# A minibinder against a Lactococcus DUF2577 family protein

The starting design was a 63-residue minibinder, with three helices and a short strand, modelled against the strands of a DUF2577 family protein from Lactococcus.

Target sequence: MMKARGGSEQDYSDEVLGTVLSVSPLQIWIDAKQILTEDFLELSALVQENKIHVSLPVSSGGKAEGEITLWRGLQDGDTVRMLRVQKGQRFIVLERT

Starting design: SREEYRAVLQAIQELVNGDGTLTLTKEEMEKMAKILREYLERNPEAEQFRGLLDILEEALKES

The predicted pose of the binder on its target:
């Protein structure tokens, strides 16, 4: 098999599915029964809790306000889609599946 | 429904200000409420969107 034009096989990245075993400490199980710990993981914004403040004016002069959690953070048992990079030295957790 | 969920989230996120606050015009509120009502009919367990819909409906009632 040819090595790509000046690149190496470590430039390859791919999709890996994992299952969250624990969130504190963060542990994600992948195929072949490997467990990734925080040193190998980088979380995207999509898997970190996102809360917004809603503030909508009303004609009576007040506001309709509230706090809404748009998406929750990771929980035990979640399945996540990840991007494996740096020859498997780092996994970017992209989103829950 | 996962595609649908992501579409709703994306619509909301495009309107959130840089400080994390959602403010909308009346026209935007009406459009968002329609989207959320339709989504909640098919996914009644989506409590975060019901909360947002409640706030939108309160504001629209006062408008």

The binder's strand paired with the target's through backbone hydrogen bonds, from binder G20 and L22 to target H53 and S55. On the first helix, L9, I12 and Q13 lay against target L70, with L9 and Q13 also reaching target W71. The third helix covered target V54, A64 and I68, while binder L24, M29, L56 and A59 gathered around the target's own L56.

All structures and binding effects here were computed and would need experiments to confirm them. Each round made replacements in the best binder so far, called the template.

## Round 1: L56I

L56I was predicted to be strongly beneficial and entered the template. This third-helix residue rested against target L56 both before and after, so the contacts did not explain the gain. Isoleucine branches closer to the backbone and may have fitted the space better.

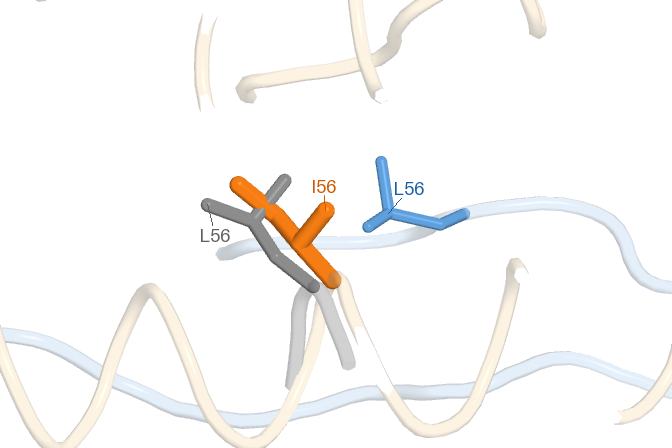
Binder L56I beside target L56, with the old side chain gray, the new one orange and the target blue. Here and below, any dashes link polar atoms that lie close in one sampled model; the text counts only contacts that most of the models share.

## Round 2: R6M

R6M was computed to be unfavorable and was dropped. The first helix exchanged a salt bridge to target E95 for packing against target L46 and W71. Binder Y5 gained contacts, but L9 lost target W71. The added nonpolar contact apparently did not repay these losses.

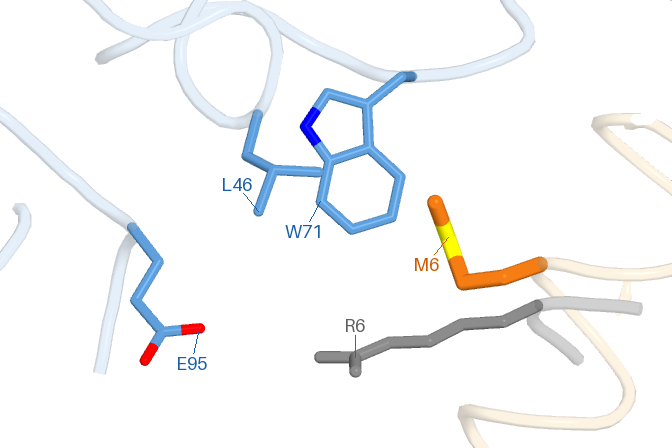
Binder R6M with target L46, W71 and E95.

## Round 3: L9S, L22A and E58M

Together, L9S, L22A and E58M were predicted to be strongly deleterious, and the binder could no longer be placed reliably. L9 had covered target L70 and W71, L22 target I52 and V54, and E58 target A64. Shrinking both leucines plausibly removed important hydrophobic surface, though no single replacement could be blamed.

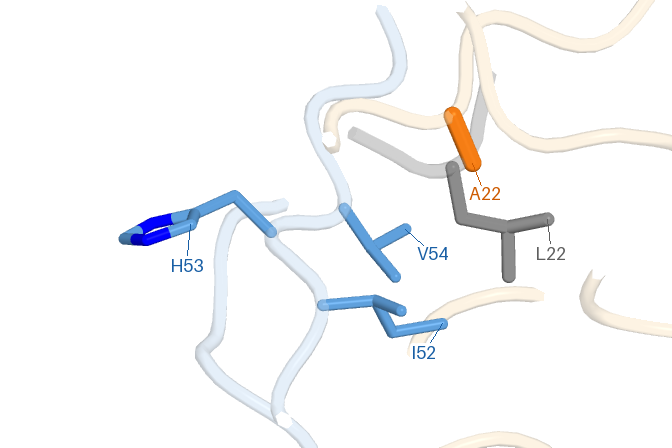
Binder L22A with target I52, H53 and V54.

## Round 4: L9Y and I55M

The pair L9Y and I55M was computed to be highly unfavorable. Y9 retained target L70 and W71 and added a hydrogen bond to target N50. On the third helix, both M55 and E58 lost touch with target A64. Flexible methionine may have seated that helix less well, but the replacements were not tested separately.

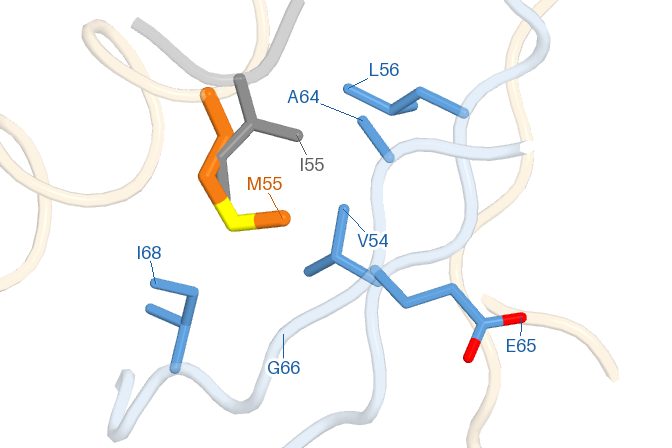
Binder I55M among target V54, L56, A64, E65, G66 and I68.

## Round 5: L9F, G20Q and L24I

Combining L9F, G20Q and L24I was predicted to be markedly deleterious. F9 and I24 kept their predecessors' partners, and Q20, on the strand, added hydrogen bonds to target N50 and the K51 backbone. Binder T23 traded packing on target S55 for a hydrogen bond. These contacts offered no clear cause, a reminder that extra hydrogen bonds need not improve a design.

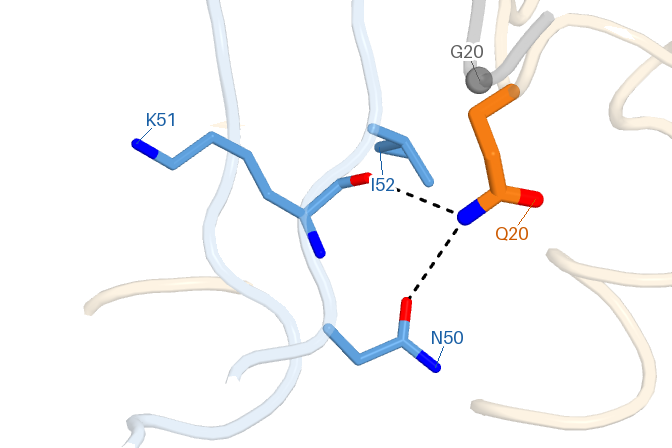
Binder G20Q near target N50, K51 and I52.

## Round 6: Y5E, G51A and S63Q

Y5E, G51A and S63Q were computed to be favorable as a set, and all joined the template. Terminal Q63 hydrogen-bonded to the backbone of target P57, where serine had only grazed target S59. E5 gave up a faint contact with target L70, and A51, like the glycine, just brushed target I68. Binder R2 and E62 gained hydrogen bonds to the backbones of target R96 and S59, respectively. Better anchored ends or alanine's preference for helices could have contributed.

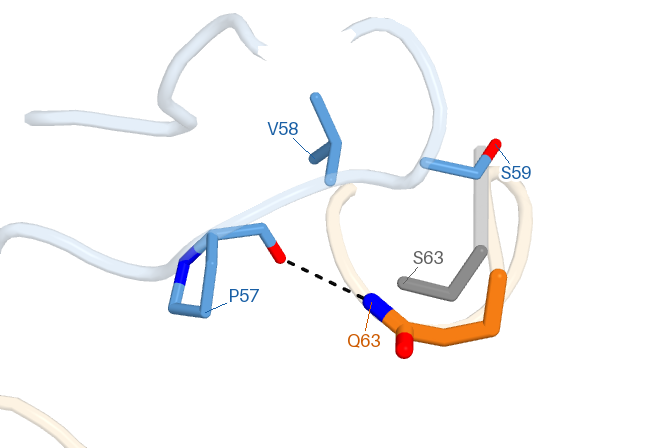
Binder S63Q beside target P57, V58 and S59.

## Round 7: A59D

A59D was predicted to be severely deleterious, leaving no dependable binding arrangement. The small third-helix alanine had sat against target L56. Aspartate probably forced both extra bulk and a poorly solvated charge into this nonpolar spot.

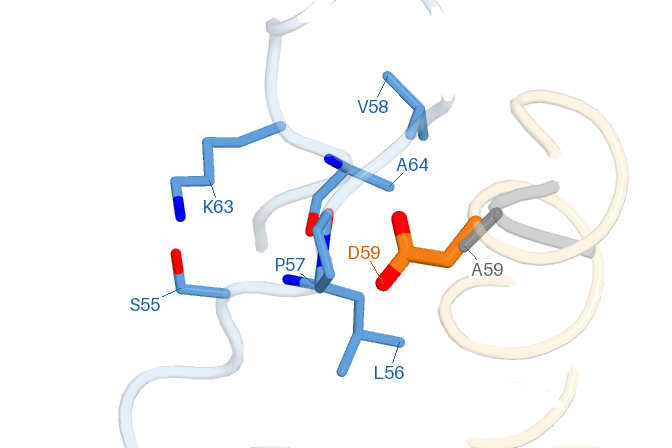
Binder A59D, laid onto the earlier pose, with target S55, L56, P57, V58, K63 and A64.

## Round 8: R2M and E62L

R2M with E62L was predicted to be neutral, so the template stayed. M2 lost arginine's hydrogen bond to the target R96 backbone. L62 preserved both the packing against target V58 and the bonds to target S59, which used the binder's main chain and so did not require glutamate.

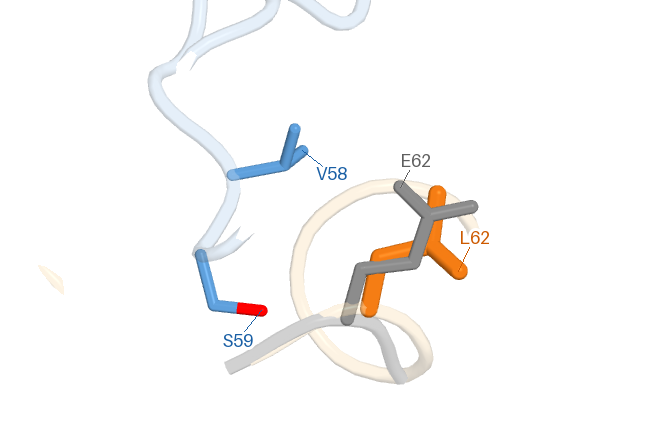
Binder E62L with target V58 and S59.

## Round 9: L22N

On its own, L22N was computed to be highly unfavorable, and no trustworthy pose emerged. L22 had combined strand pairing with packing against target I52 and V54. Asparagine is similar in size but polar, suggesting that the pairing needed support from a hydrophobic side chain.

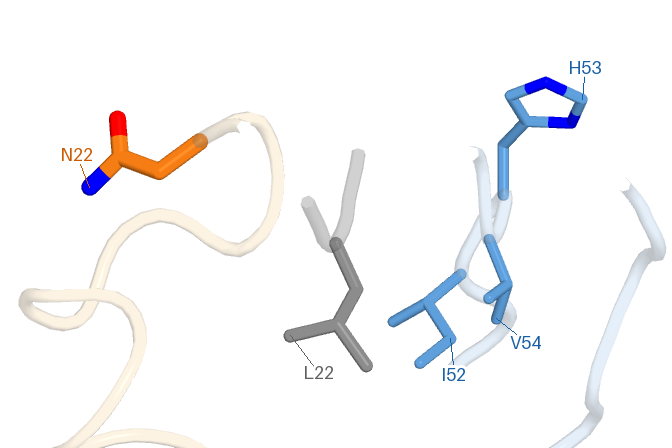
Binder L22N, overlaid on the earlier pose, with target I52, H53 and V54.

## Round 10: R6M, E62L and Q63S

The combined effect of R6M, E62L and Q63S was predicted to be neutral, and none was kept. M6 touched target L46 instead of pairing with target E95. L62 held target V58 but lost its bonds to target S59, while S63 bonded to the backbone of target S59 instead of P57. Gains and losses may have cancelled.

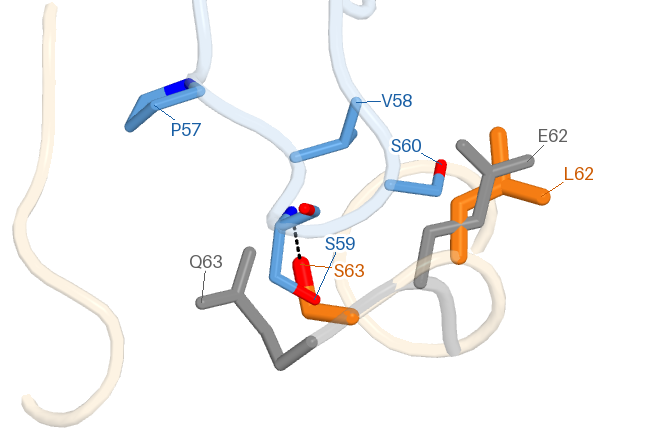
Binder E62L and Q63S along target P57, V58, S59 and S60.

## Round 11: L9F and L24V

L9F plus L24V was computed to be strongly unfavorable. F9 still met target L70 and W71, but the shorter V24, in the loop after the strand, scarcely reached target L56. Binder T23 and M29 also lost target S55 and P57, respectively. Loosening around this loop was a plausible cause, although phenylalanine may have shared the cost.

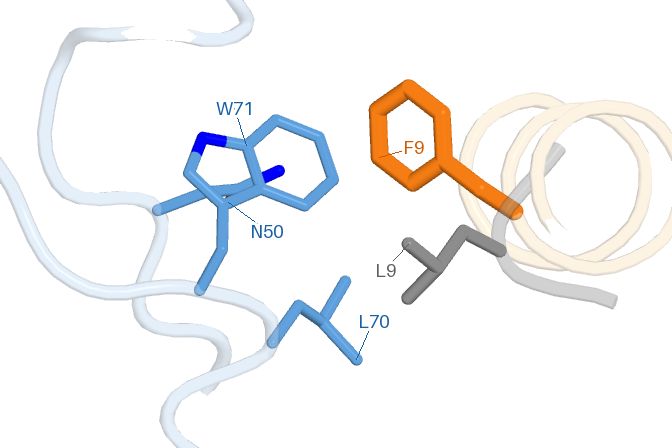
Binder L9F with target N50, L70 and W71.

## Round 12: R2Q

R2Q was predicted to be neutral and was not adopted. Glutamine made no lasting target contact, while binder Q13 gained packing against target L70. As in round 8, the hydrogen bond to the target R96 backbone appeared dispensable.

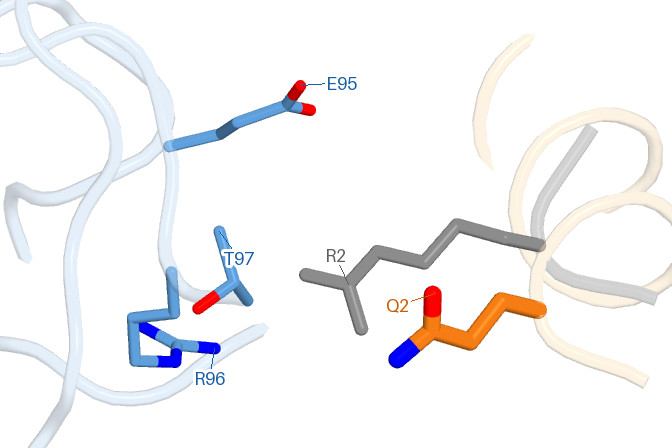
Binder R2Q near target E95, R96 and T97.

## Round 13: L24K

The single replacement L24K was predicted to be strongly deleterious. Lysine hardly touched target L56, and binder T21, L22 and M29 lost their packing on target H53, I52 and P57, respectively. A charged residue here seemed to unsettle the neighboring strand as well as its own site.

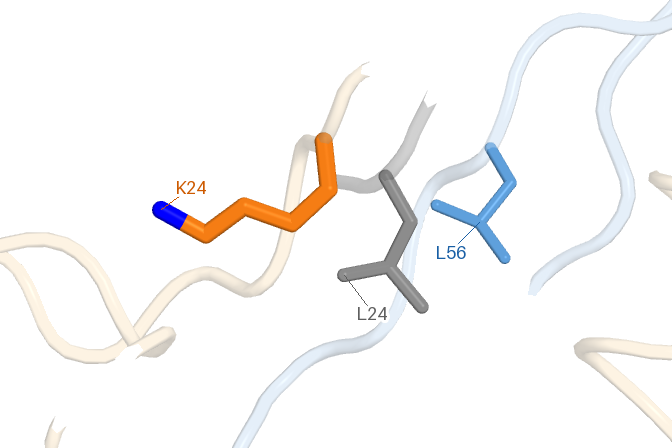
Binder L24K beside target L56.

## Round 14: L22N and A51L

Pairing L22N with A51L was computed to be very unfavorable, with the binder's placement left uncertain. L22N alone had already done this, so losing the leucine over target I52 and V54 was a sufficient explanation. A larger residue near target I68 provided no rescue.

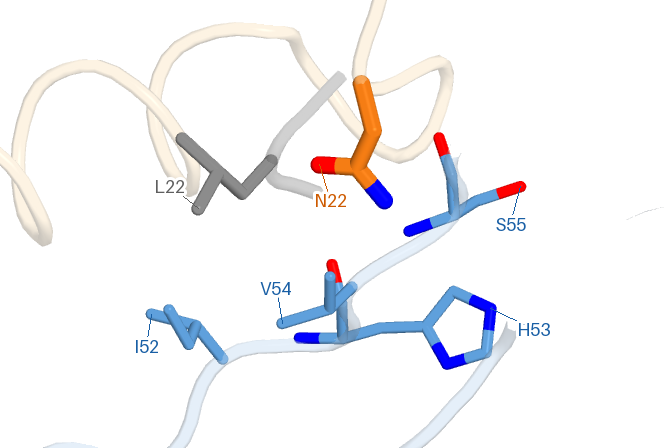
Binder L22N, set onto the earlier pose, with target I52, H53, V54 and S55.

## Round 15: L9I, L22A and A51P

L9I, L22A and A51P were jointly predicted to be severely deleterious. I9 lost target L70, and A22 lost its packing and strand pairing, only skimming target S55 to P57. The hydrogen bonds from binder G20 to target H53 and from binder Q13 to target N50 also vanished. The strand had apparently slipped, and proline may additionally have strained the third helix.

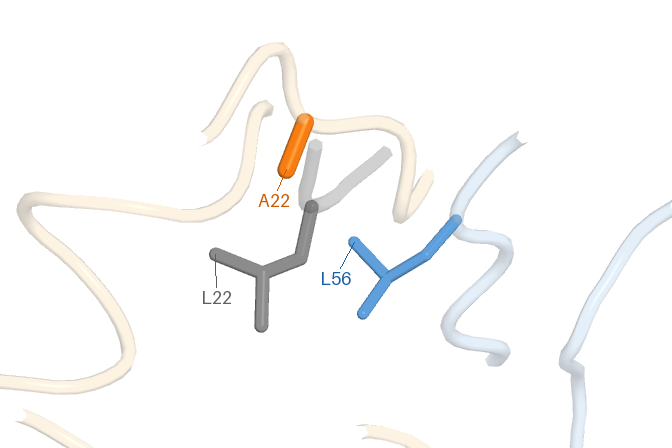
Binder L22A near target L56, with the old binder laid onto the new pose.

## Round 16: L9D, L24V and A51L

The set L9D, L24V and A51L was computed to be highly unfavorable. D9 hydrogen-bonded to target W71 but left target L70, and binder Q13 lost its bond to target N50. V24 again barely reached target L56, while L51 only brushed target I68. New packing by binder F49 on target L70 and W71 seemingly could not compensate.

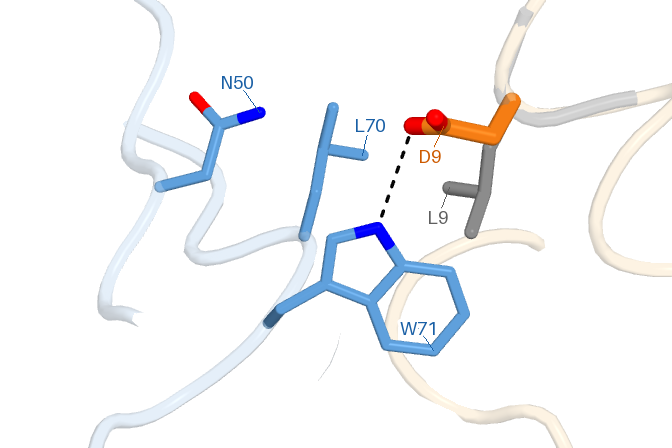
Binder L9D with target N50, L70 and W71, the old binder overlaid on the new pose.

## Round 17: A59V

A59V was predicted to be strongly deleterious and yielded no reliable pose. Valine is nonpolar, yet fared like aspartate. Size was therefore the likelier common problem: the space against target L56 seemed to admit little more than a methyl group.

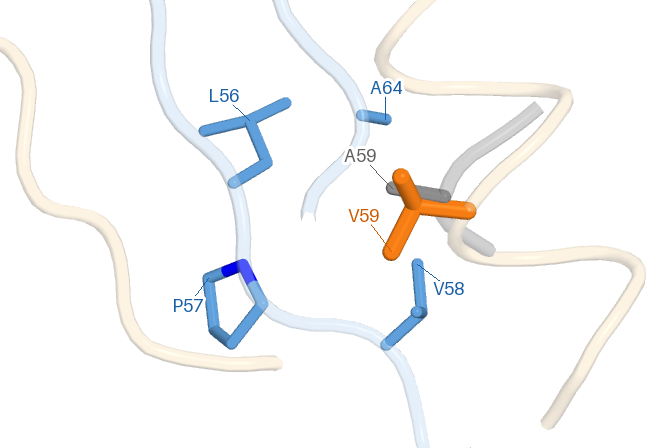
Binder A59V, placed on the earlier pose, among target L56, P57, V58 and A64.

## Round 18: R2M and L9Y

R2M together with L9Y was predicted to be beneficial, and both entered the template. Y9 kept target L70 and W71, reached target L46 and N50, and hydrogen-bonded to the latter. M2 exchanged a hydrogen bond for packing on target R96 and T97, while binder E5 and R6 settled against target W71.

Tyrosine's ring and hydroxyl plausibly suited this partly polar patch. Its different fate in round 4 may have reflected the accompanying I55M or the earlier template.

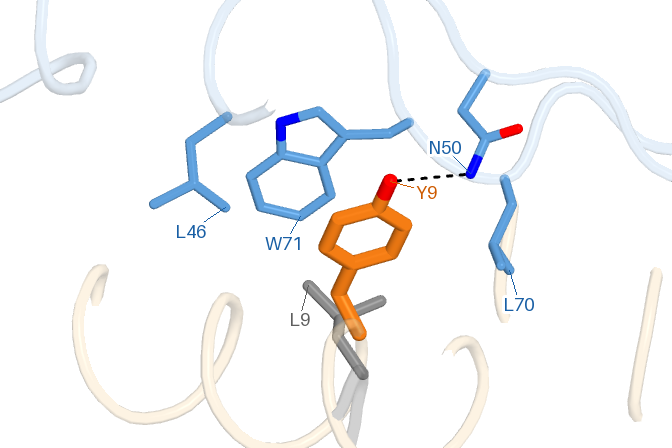
Binder L9Y with target L46, N50, L70 and W71.

## Round 19: E5F and Y9L

E5F with the reversal Y9L was computed to be strongly unfavorable. L9 gave up target L46 and N50, and F5 found no stable partner where glutamate had met target W71. Binder M2 lost its packing, and R6 lost target W71. The first helix seemed less well seated, though either replacement could have been responsible.

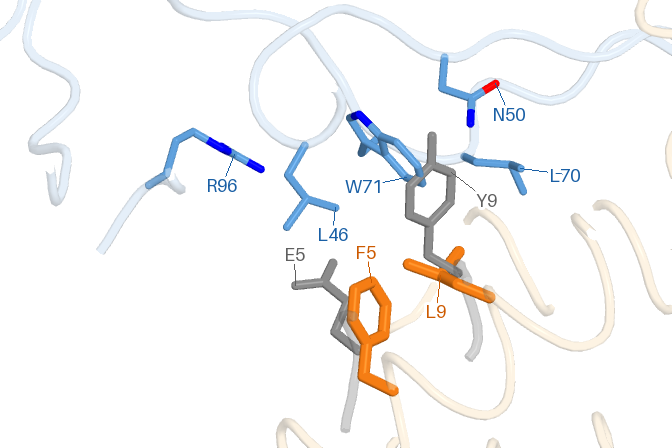
Binder Y9L and E5F with target L46, N50, L70, W71 and R96.

## The final design: R2M, Y5E, L9Y, G51A, L56I and S63Q

The template from round 18 was the best overall. Its replacements were together predicted to be strongly beneficial relative to the start, and its interface was modelled with confidence.

Final design: SMEEERAVYQAIQELVNGDGTLTLTKEEMEKMAKILREYLERNPEAEQFRALLDIIEEALKEQ

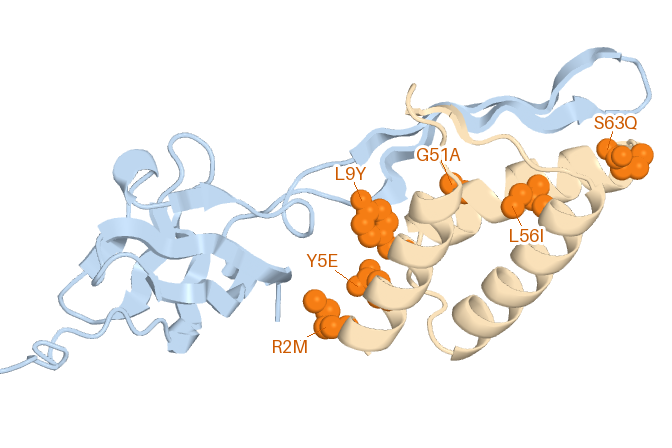
The final complex, with the target pale blue, the binder pale orange and side chains that differ from the start as orange spheres.

## What this target wants from a binder

The predictions favored a binder strand paired with target H53 and S55 and supported by leucines: L22 over target I52 and V54, and L24 against target L56. Around that same target leucine, they favored isoleucine at binder position 56 and a small alanine at 59. Binder I55 spanned target V54, A64 and I68, although its role was never isolated.

On the first helix, the best predicted design placed tyrosine at position 9, across target L46, N50, L70 and W71, and kept R6 paired with target E95. Binder positions 2 and 62 appeared more tolerant.

The predictions disfavored polar or charged side chains at binder positions 22 and 24, and larger ones at 59. Combinations that shortened either leucine, or put serine, aspartate, isoleucine or phenylalanine at position 9, were also computed to be unfavorable. Added hydrogen bonds did not appear to make up for a poorer hydrophobic fit.